# Varying a minibinder against uroporphyrin-III C-methyltransferase

The target is uroporphyrin-III C-methyltransferase from Burkholderiales.

Target sequence: MPHAKRKSLKIFVKRAYEDATPEDGYRVLVDRLWPRGRSKEILALGQWARDLAPSAALRKWFGHTPTRWEAFQRRYRLELDAQEQQQRMRSLLADAKGQPITLVYGAKDEEHNQAIVLRDVLSHLSEE

Starting binder: GAEMAFRLAVESWILYVADALKAVNGNPDLEDLEFLVSEWREVYGEDARRVVEAAAEKADPETAELLRRVLVVMDQ

All structures and binding effects here are model predictions, and experiments might show something different.

## Step 1: Y16E, A23I, F35H, D47T

Together, Y16E, A23I, F35H and D47T score far below the starting binder, our first baseline. They remove two aromatic side chains that meet target R59 and its neighbors, plus a salt bridge to target R36, while binder A23 has no steady contact. The variant cannot be placed reliably, and no single substitution can be blamed.

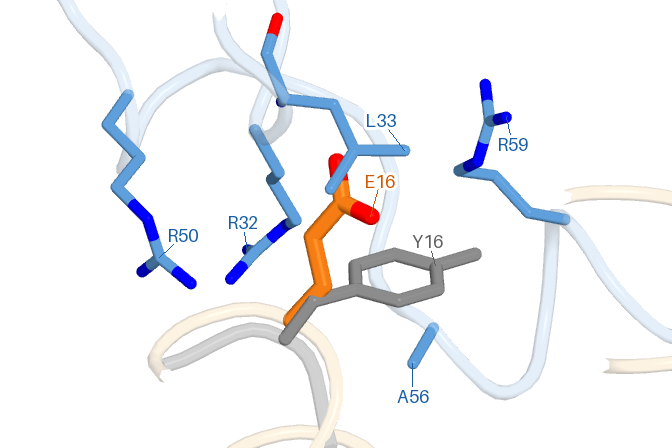
Y16E overlaid on the baseline pose near target R32, L33, R50, A56 and R59, with the old side chain gray, the new one orange and target residues blue. Only one of the repeated predictions is pictured each time, with dashes for its possible hydrogen bonds; the discussion ignores those that don't recur across predictions.

## Step 2: A20E

A20E is predicted to impair binding severely. Binder A20, on helix 1, only grazes target A56. The variant's placement is uncertain, but a long, charged glutamate may not fit where a methyl group does.

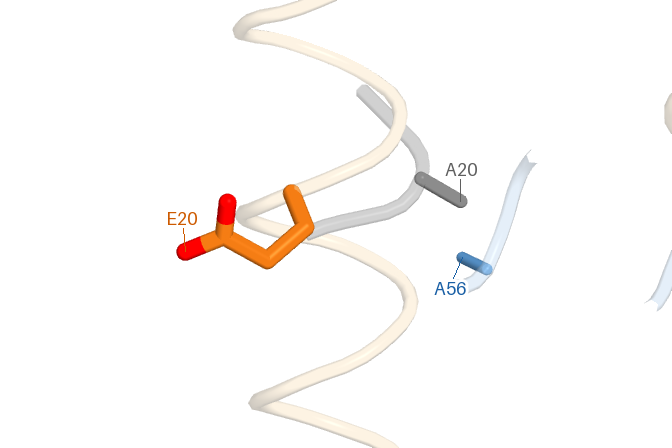
A20E overlaid on the baseline pose beside target A56.

## Step 3: A5V, F35S, E42D, D47N

The set A5V, F35S, E42D and D47N underperforms badly in silico. In the baseline, A5 nestles against target G37, F35 lies along target R59 and K60, and D47 pairs with target R36. Crowding, a missing ring or a lost charge could each contribute.

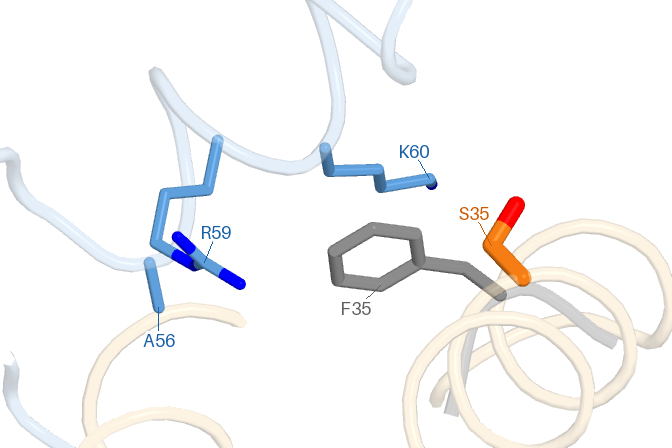
F35S overlaid on the baseline pose with target A56, R59 and K60.

## Step 4: S12V

With S12V, the design is much less likely to bind, by the model. Binder S12 tucks among target L33, W34 and W48 and hydrogen bonds to the W34 backbone. Valine is bulkier and has no hydroxyl, so it probably suits neither the space nor the polar partner.

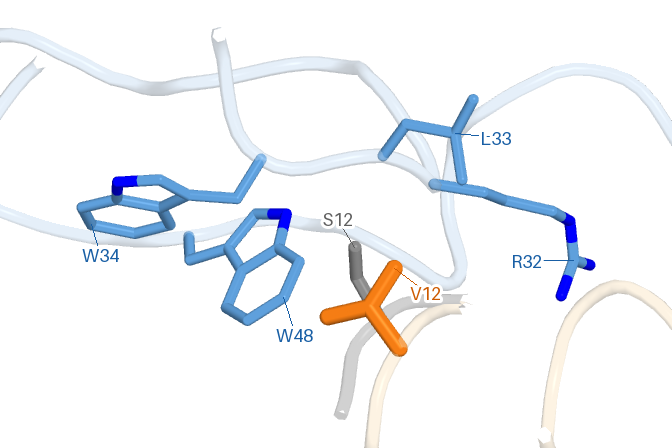
S12V among target R32, L33, W34 and W48.

## Step 5: L8R, D32L, Y44T, D47N

Combining L8R, D32L, Y44T and D47N is predicted to destabilize the complex greatly. The binder gives up the acids that pair with target K60 and R36, along with the tyrosine that hydrogen bonds to the target's W34 backbone. An arginine near target K40 might add repulsion, though these effects cannot be separated.

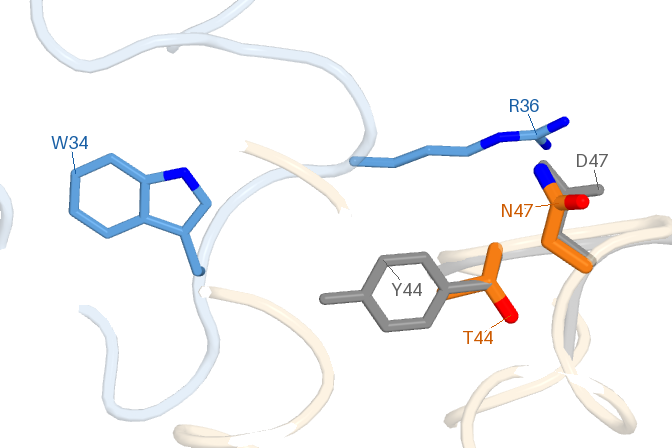
Y44T and D47N overlaid on the baseline pose near target W34 and R36.

## Step 6: F35E

F35E alone scores far below the baseline. Binder F35, on helix 2, rests against target R59 and K60. An acid might seem a natural partner for them, but arginine and lysine also have long hydrocarbon stems, which a broad ring probably covers better.

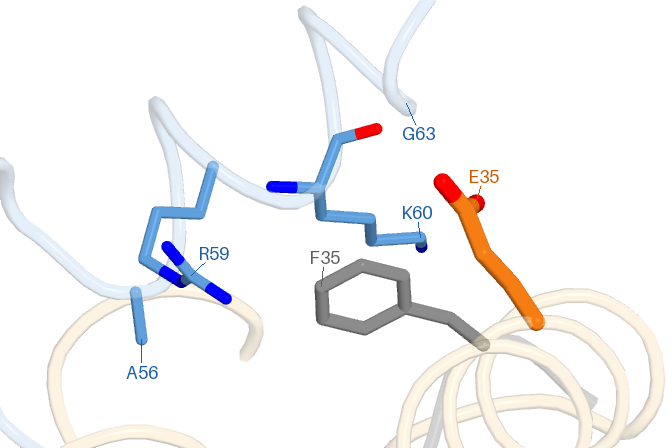
F35E overlaid on the baseline pose with target A56, R59, K60 and G63.

## Step 7: D32E

D32E underperforms in silico by a wide margin. Binder D32 forms a salt bridge with target K60. Glutamate keeps the charge and adds one carbon, so geometry may matter here, although there is no dependable structure of the variant to explain so large an effect.

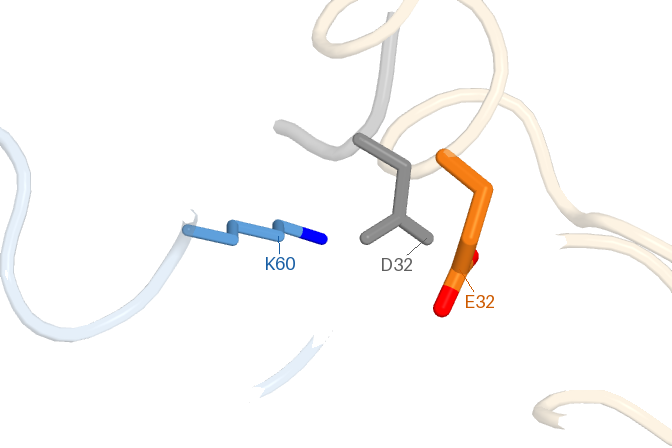
D32E beside target K60.

## Step 8: V43I

V43I is predicted to impair binding, though less drastically than the preceding substitutions. Binder V43, on helix 2, brushes target L33, W34 and R36. The isoleucine variant has no clear placement, and extra hydrocarbon appears to be a poor way to close that gap.

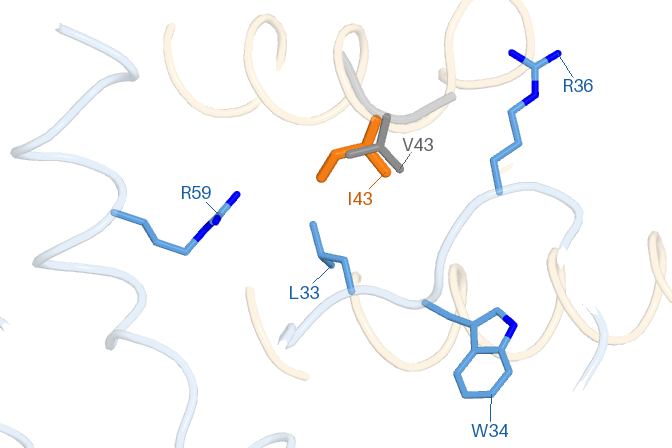
V43I overlaid on the baseline pose near target L33, W34, R36 and R59.

## Step 9: L15V

By the model, L15V makes binding far less likely, leaving the starting binder as the baseline. Binder L15 leans on target R50 from helix 1. The shorter valine may fail to reach it, and valine is also generally less comfortable in a helix.

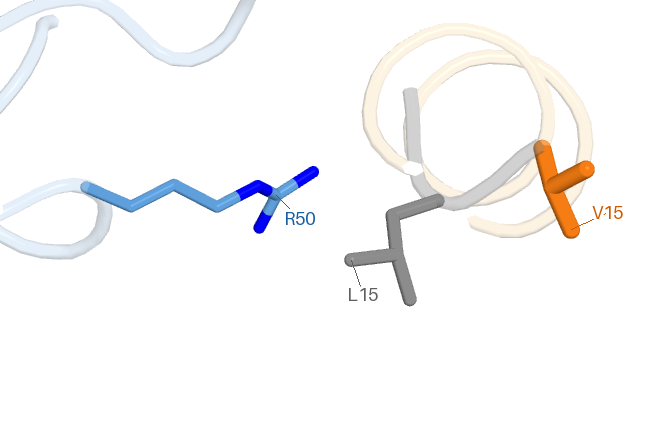
L15V overlaid on the baseline pose beside target R50.

## Step 10: M4E

M4E greatly outperforms the baseline in silico and is carried forward. Binder M4 has no consistent partner, whereas E4 lies against target K40 and hydrogen bonds to its backbone. This likely secures the beginning of helix 1 to the target.

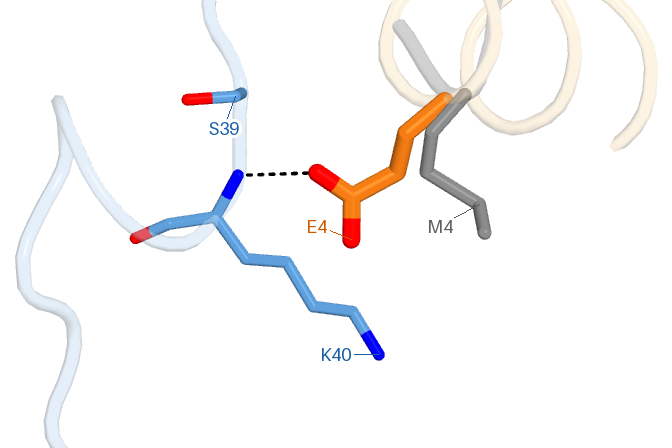
M4E with target S39 and K40.

## Step 11: V43T

Added to the M4E design, V43T is predicted to stabilize the complex and joins the baseline. Where valine only skims target L33, W34 and R36, threonine settles against L33. The two are similar in size, so the hydroxyl may be what suits this partly polar loop, although no new hydrogen bond appears.

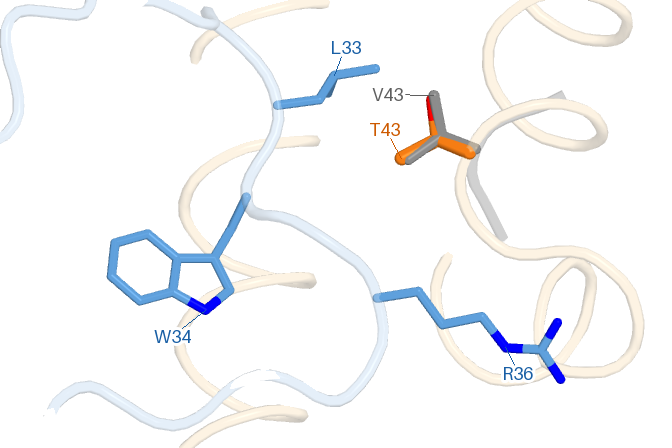
V43T near target L33, W34 and R36.

## Step 12: W40L

W40L scores far below the updated baseline. Binder W40, on helix 2, makes no lasting contact with the target, so the interface does not explain the result. The tryptophan may support the binder's own packing among its present neighbors.

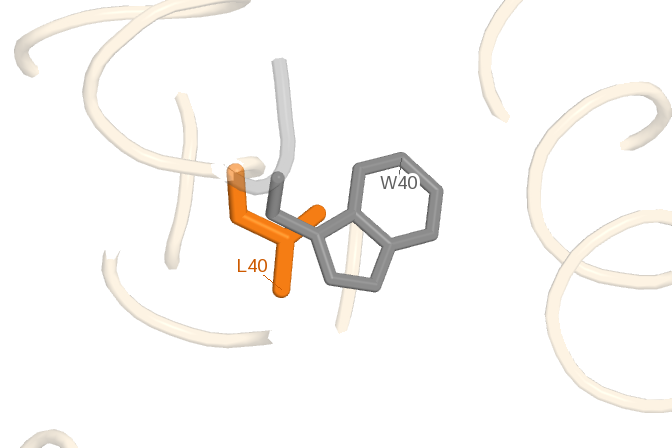
W40L, with no target residue near enough to draw.

## Step 13: L8A, D29S, G45E, V72I

L8A, D29S, G45E and V72I together are predicted to impair binding sharply. Only binder L8 has substantial contacts, with target W34 and K40, and alanine would probably leave a gap there. Binder G45 just reaches target R36, while D29 and V72 have no steady partners, but changes at any of them could also contribute.

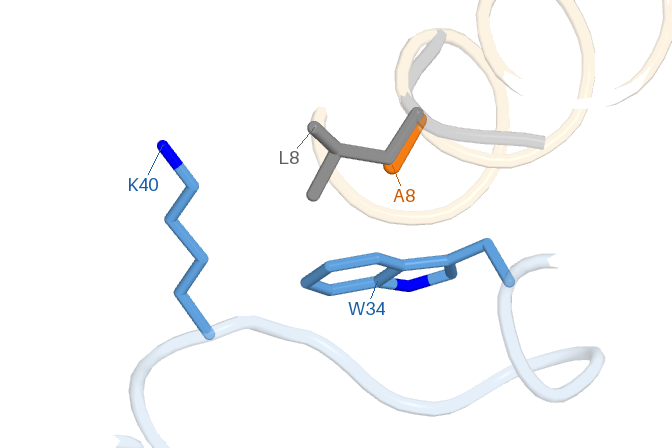
L8A beside target W34 and K40.

## Step 14: G1K, L8E, S12Q, E31W

A variant with G1K, L8E, S12Q and E31W is far less likely to bind, according to the model. It puts a charge where binder L8 meets target W34, lengthens the snugly fitted binder S12, and replaces an acid beside target K60 with a bulky ring. Any of these could disturb the fit, and the variant's placement is unresolved.

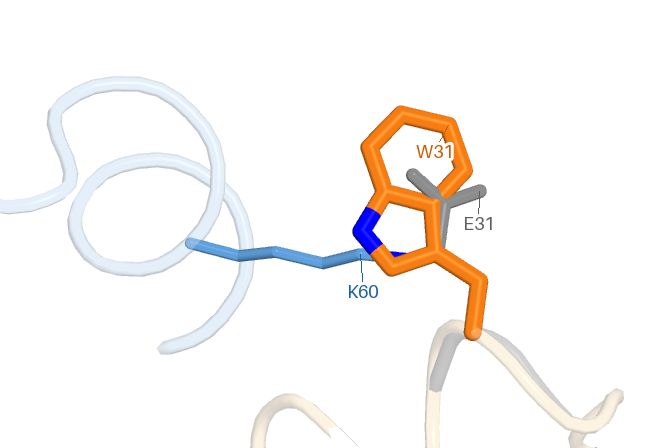
E31W overlaid on the baseline pose beside target K60.

## Step 15: E4Y, E31K, E42D, D47E

In silico, the combination of E4Y, E31K, E42D and D47E underperforms heavily. It replaces the glutamate that hydrogen bonds to target K40 and brings a positive charge near target K60, both plausible costs. The other two substitutions keep their charge but alter their reach toward target H64 and R36.

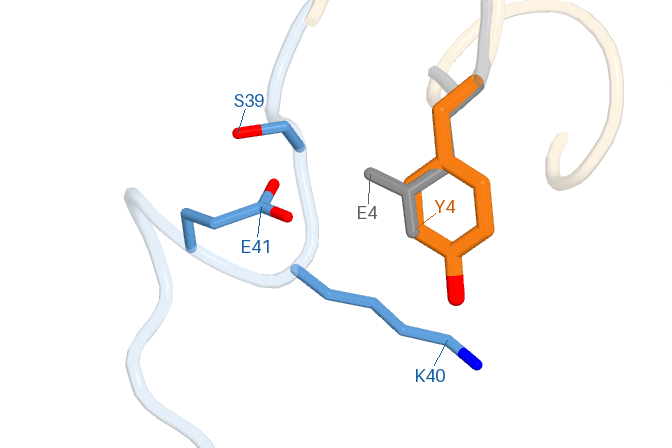
E4Y overlaid on the baseline pose with target S39, K40 and E41.

## Step 16: W13V, Y16F, W40L, T43N

W13V, Y16F, W40L and T43N together are predicted to improve binding, and all four enter the baseline. Contacts regroup around target L33: binder V13 largely withdraws from it, while L40 and Y44 now press against it. Binder F16 keeps L33 but loses the tyrosine's contacts with target R32 and A56 and its hydrogen bond to R59. Binder N43 also holds L33 and adds a hydrogen bond to the target's W34 backbone.

W40L fares badly alone in step 12, so its effect seems to depend on its surroundings. The gain belongs to the group.

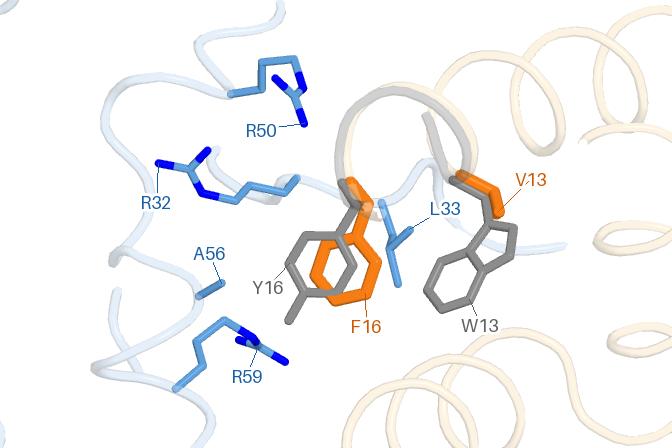
Y16F and W13V with target R32, L33, R50, A56 and R59.

## Step 17: F16N, F35W, E39Q, N43E

With F16N, F35W, E39Q and N43E, the design scores far below the baseline. Binder positions 16 and 44 lose their hold on target L33, and both the salt bridge from 39 to target R59 and the hydrogen bond from 43 to target W34 disappear. Binder W35 now meets target L33 and R59, and E43 pairs with target R36, but these apparently do not compensate.

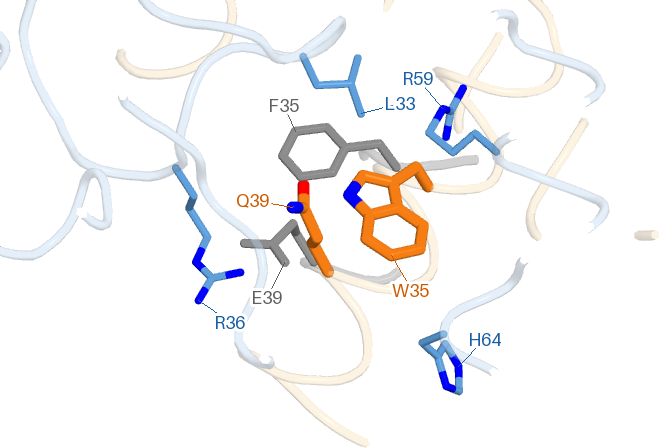
F35W and E39Q near target L33, R36, R59 and H64, with the old binder overlaid on the new pose.

## Step 18: E4Q

E4Q scores about level with the baseline, which keeps E4. Glutamine makes the same contact with target K40 and the same hydrogen bond to its backbone. This suggests that hydrogen bonding matters more here than negative charge.

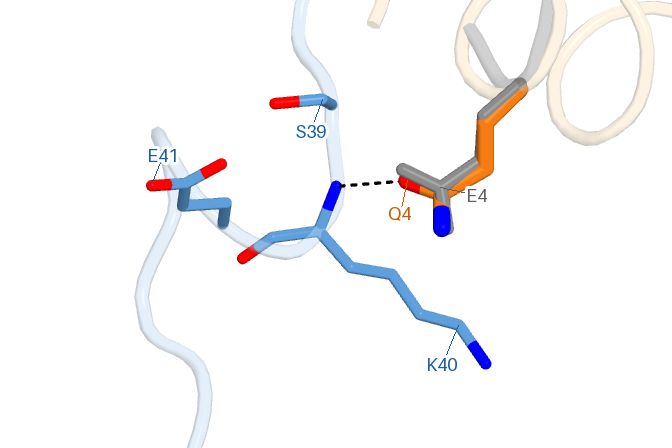
E4Q with target S39, K40 and E41.

## What the predictions favor

The best design comes from step 16 and scores far above the start. It carries M4E, W13V, Y16F, W40L and V43N.

Final binder: GAEEAFRLAVESVILFVADALKAVNGNPDLEDLEFLVSELRENYGEDARRVVEAAAEKADPETAELLRRVLVVMDQ

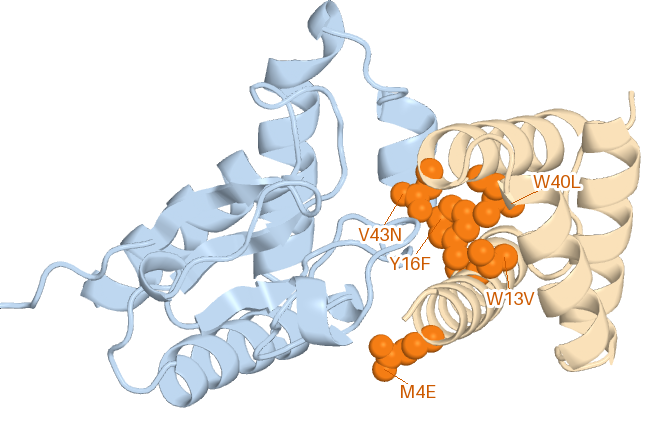
The final complex, with the target pale blue, the binder pale orange and side chains that differ from the start as orange spheres.

The predictions favor a binder that surrounds target L33 and W34 with hydrophobic side chains, here L8, F16, L40 and Y44, while S12, N43 and Y44 hydrogen bond to the W34 backbone. At binder position 4, either glutamate or glutamine can engage the backbone of target K40.

Around this center, the target's basic residues are matched with acids: binder D19 with target R32 and R50, D32 with K60, E39 with R59, and D47 with R36. They also appear to want nonpolar cover, from binder L15 on target R50 and binder F35 on target R59 and K60.

The predictions disfavor valine at binder positions 12 and 15, glutamate at 20, 32 and 35, and isoleucine at 43. Leucine at 40 is favored only alongside the substitutions at 13, 16 and 43, so the positions around target L33 are best judged together.